The target was the bacterial large ribosomal subunit protein bL21.

Target sequence: MFAIIEVKGHQYKVENGQVITTEKIDEEVGKEIEIKNTLLFYDGKELQVGKPYLNKTIKARVLEHFKGPKIVDFKYTPKKRYRKKRGHRQNLTKLQIVF

Starting nanobody, numbered sequentially along the chain: QVQLQESGGGLVQAGGSLRLSCAASGQTDAIDFMGWFRQAPGKEREFVALIDFGDDSTYYADSVQGRFTISRDNAETTVYLQMNSLKPEDTAVYYCAAIAPRLLRRTGKRVYWGQGTQVTVSS

Predicted structure:
Amino acid sequence: MFAIIEVKGHQYKVENGQVITTEKIDEEVGKEIEIKNTLLFYDGKELQVGKPYLNKTIKARVLEHFKGPKIVDFKYTPKKRYRKKRGHRQNLTKLQIVF
Amino acid sequence: QVQLQESGGGLVQAGGSLRLSCAASGQTDAIDFMGWFRQAPGKEREFVALIDFGDDSTYYADSVQGRFTISRDNAETTVYLQMNSLKPEDTAVYYCAAIAPRLLRRTGKRVYWGQGTQVTVSS
């Protein structure tokens, strides 16, 4: 049993109970949300293909919000005495998929 | 756009085997899944087999599990359906499908179909 879902412009192949990491979703930890864009669903016997989306509602529980790995940006400018390293981290959300 | 060409259909006696092929062309790097569906006269098109190009996972309808095997060519975007132990109930037009979700925004379509190949299993 699996689905293909679309969240924040990205597609994920997911199984029931699977945890995925997406771009941050502005919902509280512990809240159950609805995944509106289900592209494909396999129930173990039959495959349903959306046109473009299925009417099947898949739910997800917000597990945590966190920052991704630090990405360091630096420059080679020799005329300045120093360059302050800049980093940024993506805001991410873990979701538990519930069929 | 994605174009699909099926081949390998035909007439076979019950218990026999056939191998279907489907070659994809066009924007084939956008294909995430390929598979087979079939349609018997008076029935709706039904799922047969699917292969995930990301991890080569395979999925089958219950009616063909253990008898049919989907596989793909590593060098080209071609999938095969090896059909063994064929039954008269397997008689249908077999359609190749390609699932390319990333093409939805460009083309309005994410599933592409071939024209079908007839498989007939006689008693």

Every structure and outcome here came from a computational model, and real binding may differ.

The first design made the change Y59R in CDR2, where the binder's Tyr59 lay against the target's Phe2 and Tyr42 and hydrogen bonded to its Lys13. Predicted affinity fell, and the model could not place the nanobody reliably. Arginine probably made a poor substitute because it removed the aromatic ring and brought a positive charge near the lysine.

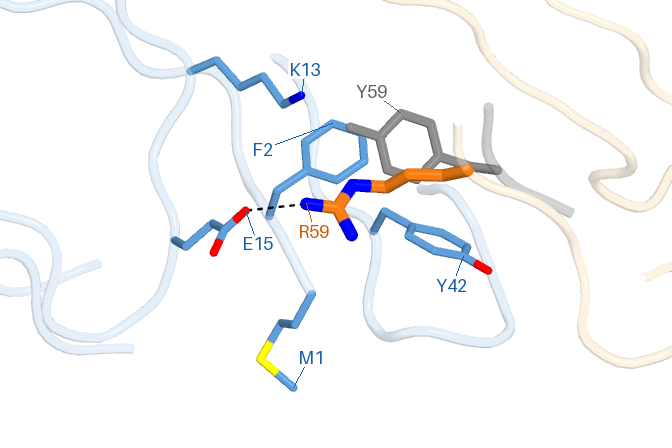
Y59R near the target's Phe2, Lys13 and Tyr42, with the old side chain gray, the new one orange and target residues blue. These views use one predicted model apiece and draw its polar contacts as dashes; the text counts only contacts that most of the models share.

Next came F33W+R102P. Phe33 in CDR1 rested on the target's Phe2 and Ile4, while Arg102 in CDR3 only grazed its Gln11. The pair was predicted to bind more weakly, with no dependable binding geometry. Tryptophan may have been too bulky, or proline may have distorted the loop, but the effects could not be separated.

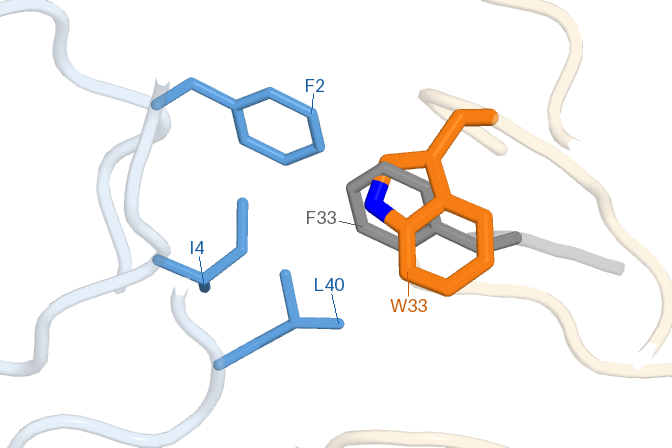
F33W beside the target's Phe2, Ile4 and Leu40.

F33V+R110K replaced the same phenylalanine along with Arg110 in CDR3, which lay along the target's Leu39 and Gly50 and hydrogen bonded to the backbone of Leu39, Gly50 and Pro52. Predicted affinity dropped, and the placement was again uncertain. Valine offers less nonpolar surface than phenylalanine, and lysine has fewer hydrogen bond donors than arginine, so either could have contributed.

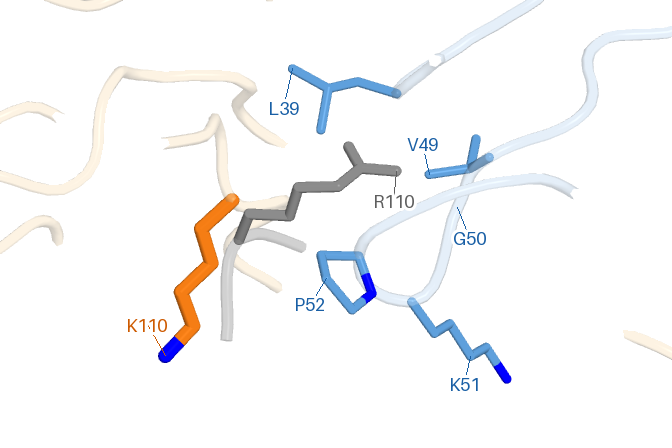
R110K near the target's Leu39, Gly50 and Pro52.

D52R+R110K paired that lysine with a charge reversal at Asp52, a CDR2 residue that formed a salt bridge with the target's Lys13. This design was predicted to bind more weakly and gave no trustworthy complex. Repulsion between the new arginine and Lys13 was a plausible cause, although R110K could have shared the responsibility.

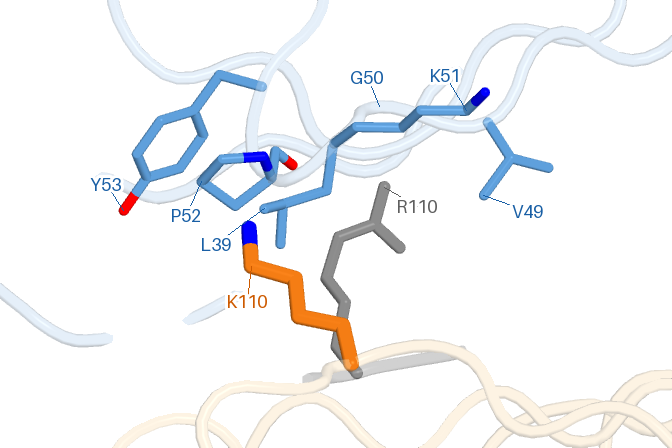
R110K, laid onto the earlier design's pose, near the target's Leu39, Gly50 and Pro52.

Y59R+R102H revisited Tyr59, with its contacts to the target's Phe2, Tyr42 and Lys13, and Arg102, at the edge of the target's Gln11. Predicted affinity fell, and the orientation remained unresolved. Y59R had done the same alone, so this said little about histidine, and the starting nanobody remained the parent sequence.

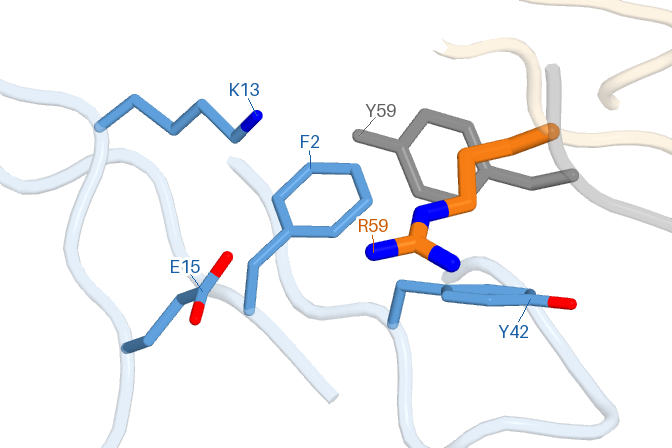
Y59R among the target's Phe2, Lys13, Glu15 and Tyr42.

P101F changed a CDR3 proline that touched only the target's Gln11. The design was predicted to bind more tightly and became the parent sequence. Phe101 kept that contact and also reached the target's Ile4, Leu39 and Leu40. Covering these nonpolar side chains apparently outweighed a cost nearby, where the binder's Arg110 lost its hold on Leu39 and its hydrogen bond to the Pro52 backbone.

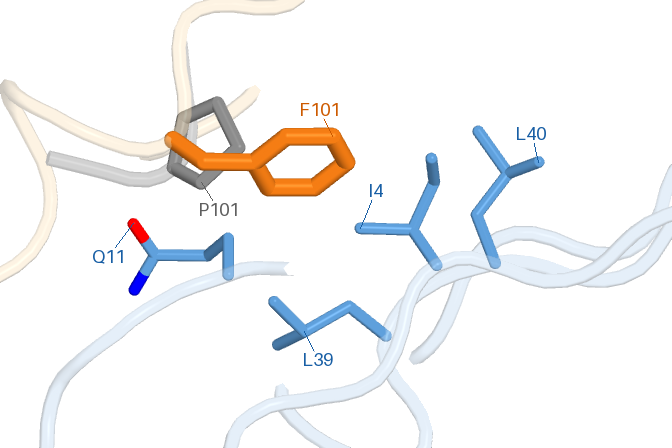
P101F with the target's Ile4, Gln11, Leu39 and Leu40.

F101L+R110N then replaced that phenylalanine together with Arg110, which now touched the target's Gly50 and Pro52 and hydrogen bonded to the Gly50 backbone. Predicted affinity rose, and both changes were carried forward.

Leu101 contacted the target's Ile4 and Leu39 and made a backbone hydrogen bond to Gln11, while Asn110 sat against Pro52 and hydrogen bonded to its backbone. The binder's Phe33 and Ile99 also picked up the target's Leu40, and Val111 picked up its Val49. The smaller side chains may have let their neighbors settle closer, though neither change could be credited alone.

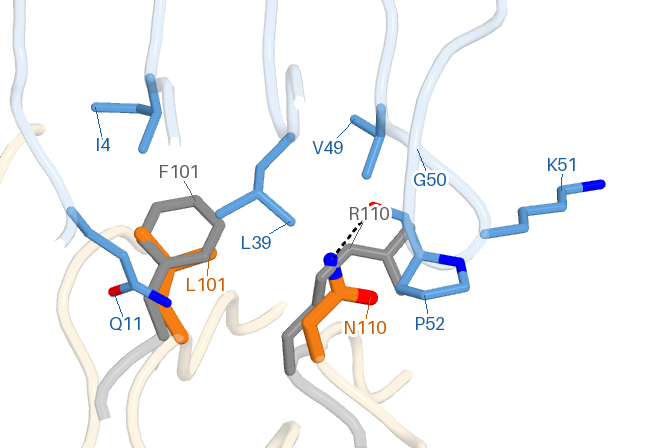
F101L+R110N near the target's Ile4, Gln11, Leu39, Gly50 and Pro52.

F33G removed the side chain of Phe33, which by then covered the target's Phe2, Ile4 and Leu40. The result was predicted to bind much more weakly. Glycine made no lasting contact, and the binder's Leu50 lost the target's Leu47, although Phe37 gained it. The ring had probably been filling an important hydrophobic space, and glycine may also have loosened CDR1.

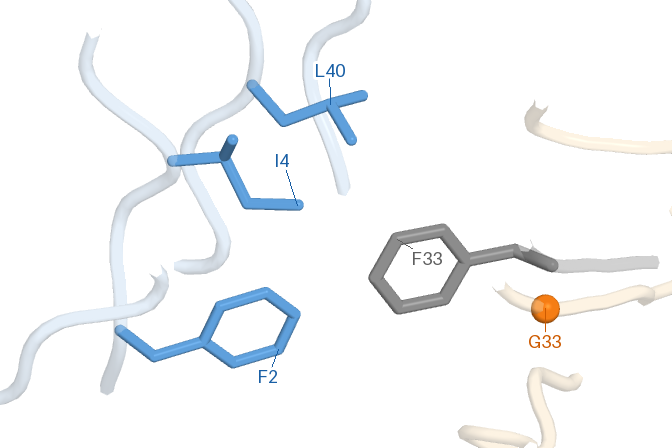
F33G beside the target's Phe2, Ile4 and Leu40.

Y59E put an acid in place of the tyrosine that touched the target's Phe2 and Tyr42 and hydrogen bonded to Lys13. Predicted affinity fell sharply. Glu59 still met both aromatic residues, but it neither kept the hydrogen bond nor formed a salt bridge with the lysine. The binder's Phe47, Asp62 and Asn110 also lost contacts. A negative charge seemed a poor trade for a ring that held a polar group in the right place.

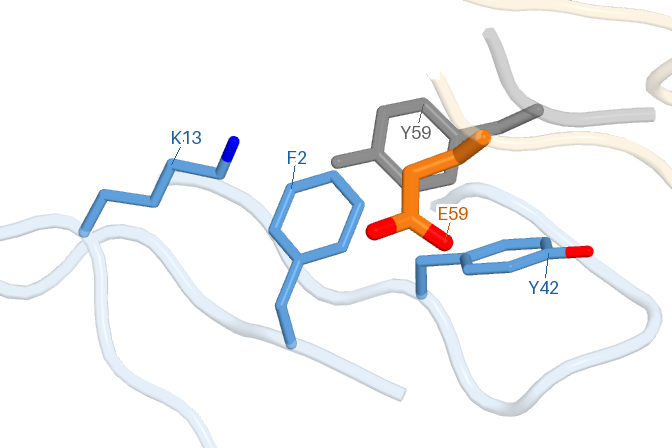
Y59E with the target's Phe2, Lys13 and Tyr42.

I99S+L101Y altered two CDR3 residues: Ile99, which leaned on the target's Leu40, and Leu101, which met its Ile4, Leu39 and Gln11. The design was predicted to bind more weakly. Tyr101 reached the same residues that phenylalanine had, but without leucine's backbone hydrogen bond. Ser99 had no stable partner, and the binder's Phe33 also left Leu40. Thinner coverage of that leucine may have mattered, but the changes were not tested separately.

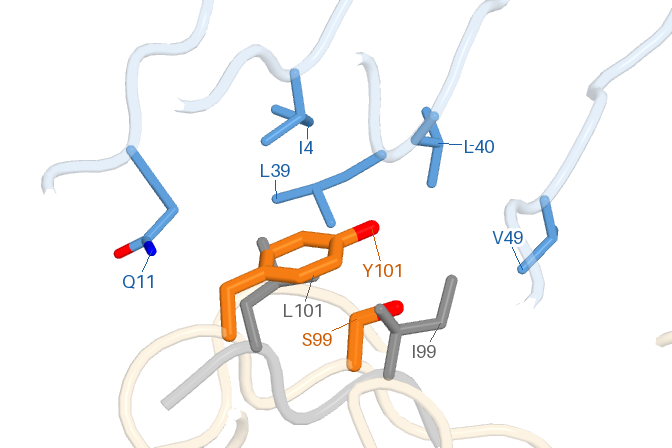
I99S+L101Y around the target's Ile4, Gln11, Leu39 and Leu40.

L101S changed only the leucine that lay against the target's Ile4 and Leu39 and hydrogen bonded through the backbone to Gln11. Predicted affinity declined. Serine merely brushed Leu39 and lost the other contacts. Together with the earlier gain from P101F, this suggested that the position needed a sizeable hydrophobic side chain.

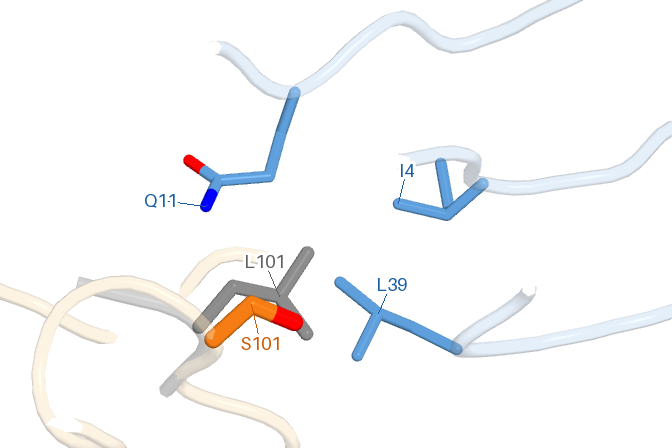
L101S near the target's Ile4, Gln11 and Leu39.

Y59L put a purely nonpolar residue where tyrosine met the target's Phe2, Tyr42 and Lys13. It was predicted to bind far more weakly. Leu59 still touched both rings but could not hydrogen bond to Lys13. Elsewhere, the binder's Phe33 lost the target's Leu40, and Phe47 lost its Glu46. Hydrophobicity alone appeared insufficient to replace tyrosine's flat ring and hydroxyl.

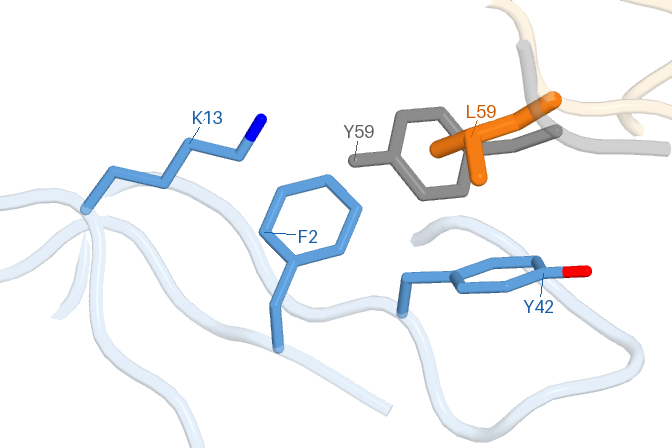
Y59L with the target's Phe2, Lys13 and Tyr42.

L50N replaced the CDR2 leucine that rested against the target's Leu47. Predicted affinity fell steeply, and the model no longer settled on a convincing complex. Asparagine is close to leucine in size, so the likely problem was a polar amide in a nonpolar contact.

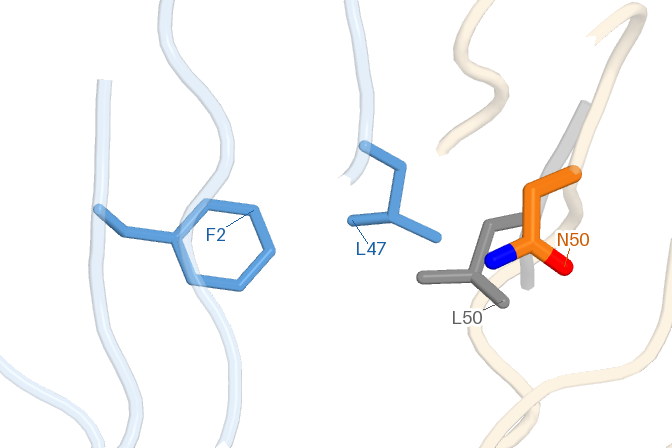
L50N near the target's Phe2 and Leu47.

N110F changed the asparagine that touched the target's Pro52 and hydrogen bonded to its backbone. This design was predicted to bind more tightly and became the new parent sequence. Phe110 gave up the hydrogen bond but spread across the target's Leu39, Leu40, Val49, Gly50 and Pro52, while the binder's Leu104 took over the Leu39 contact from Leu101. Burying this largely nonpolar patch was probably worth more than the polar interaction.

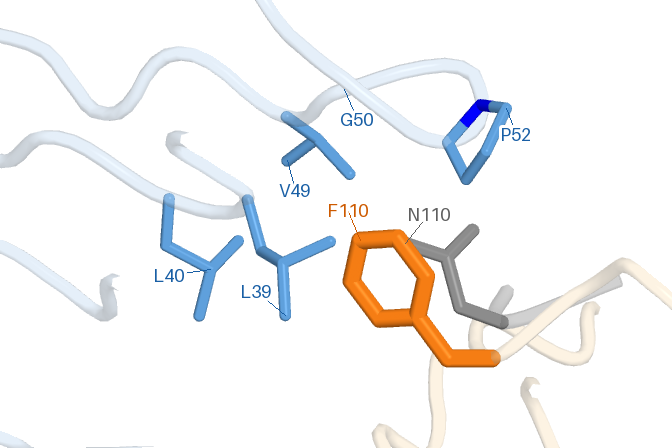
N110F against the target's Leu39, Leu40, Val49, Gly50 and Pro52.

R105Y+F110P replaced that phenylalanine and Arg105, a CDR3 residue that only skimmed the target's Gly9. Predicted affinity dropped a long way. Tyr105 gained a contact and a hydrogen bond with the target's Glu6, but Pro110 kept only Pro52. The binder's Phe37 also lost the target's Val49, and Asp62 lost its backbone hydrogen bond with Lys45. Uncovering the hydrophobic patch was the likelier cause, although the effect of Tyr105 alone remained unknown.

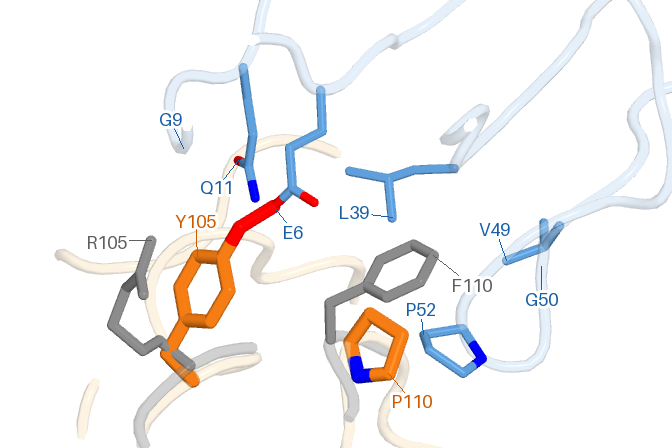
R105Y+F110P near the target's Glu6, Gly9, Leu39, Val49 and Pro52.

Y59S shortened the tyrosine spanning the target's Phe2, Tyr42 and Lys13 while retaining a hydroxyl. The design was predicted to bind more weakly. Ser59 touched only Tyr42, presumably being too short to reach the others. The contacts did not explain why this loss was milder than with glutamate or leucine, though those had been made in a different parent sequence.

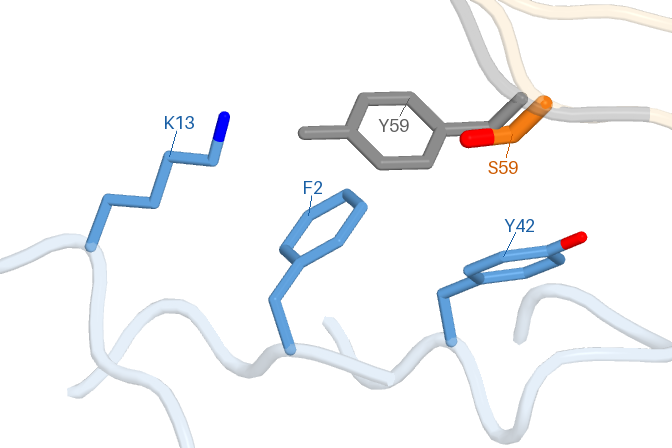
Y59S with the target's Phe2, Lys13 and Tyr42.

D55E lengthened a CDR2 aspartate that formed a salt bridge with the target's Lys13. Predicted affinity was essentially unchanged, and the parent sequence kept its aspartate. Glu55 made the same salt bridge, suggesting that the site could accommodate either length of acid.

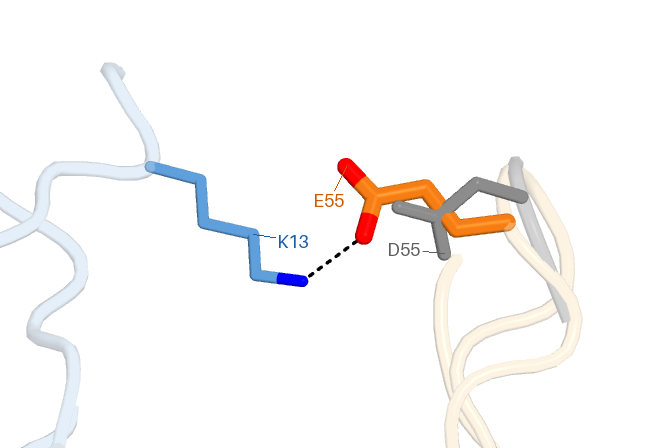
D55E beside the target's Lys13.

The best design overall was P101L+R110F relative to the starting nanobody. It was predicted to bind much more tightly than the start, with a confidently modelled interface.

Final sequence: QVQLQESGGGLVQAGGSLRLSCAASGQTDAIDFMGWFRQAPGKEREFVALIDFGDDSTYYADSVQGRFTISRDNAETTVYLQMNSLKPEDTAVYYCAAIALRLLRRTGKFVYWGQGTQVTVSS

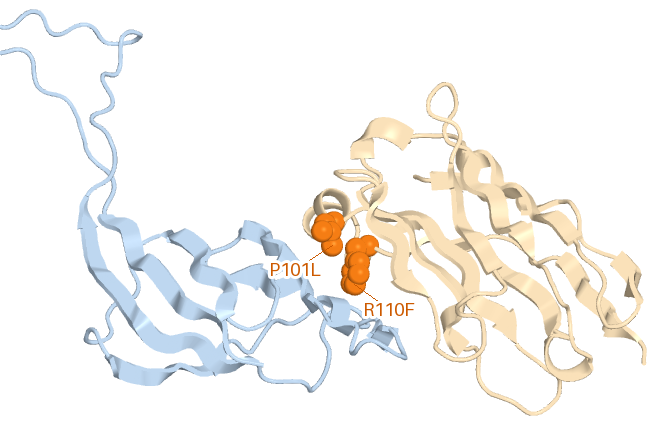
The whole final complex, with the target pale blue, the binder pale orange and the side chains that differ from the start as orange spheres.

For this target, the predictions favored broad hydrophobic coverage. On the binder, that meant phenylalanine at 110 over the target's Leu39, Leu40, Val49, Gly50 and Pro52, and a substantial nonpolar residue such as leucine at 101 against its Ile4 and Gln11. They also favored keeping the binder's Phe33 on the target's Phe2 and Ile4, and Leu50 on its Leu47. Ile99, Leu104 and the framework's Phe37 and Phe47 extended this surface, although their individual importance was not established.

The main polar anchor was the target's Lys13, which paired with the binder's Asp52 and with either acid at 55. It also hydrogen bonded to the binder's Tyr59, whose ring lay against the target's Phe2 and Tyr42, and every replacement of that tyrosine lowered predicted affinity. The predictions argued against positive charge near Lys13, against glycine at 33, and against small polar residues at 50 or 101.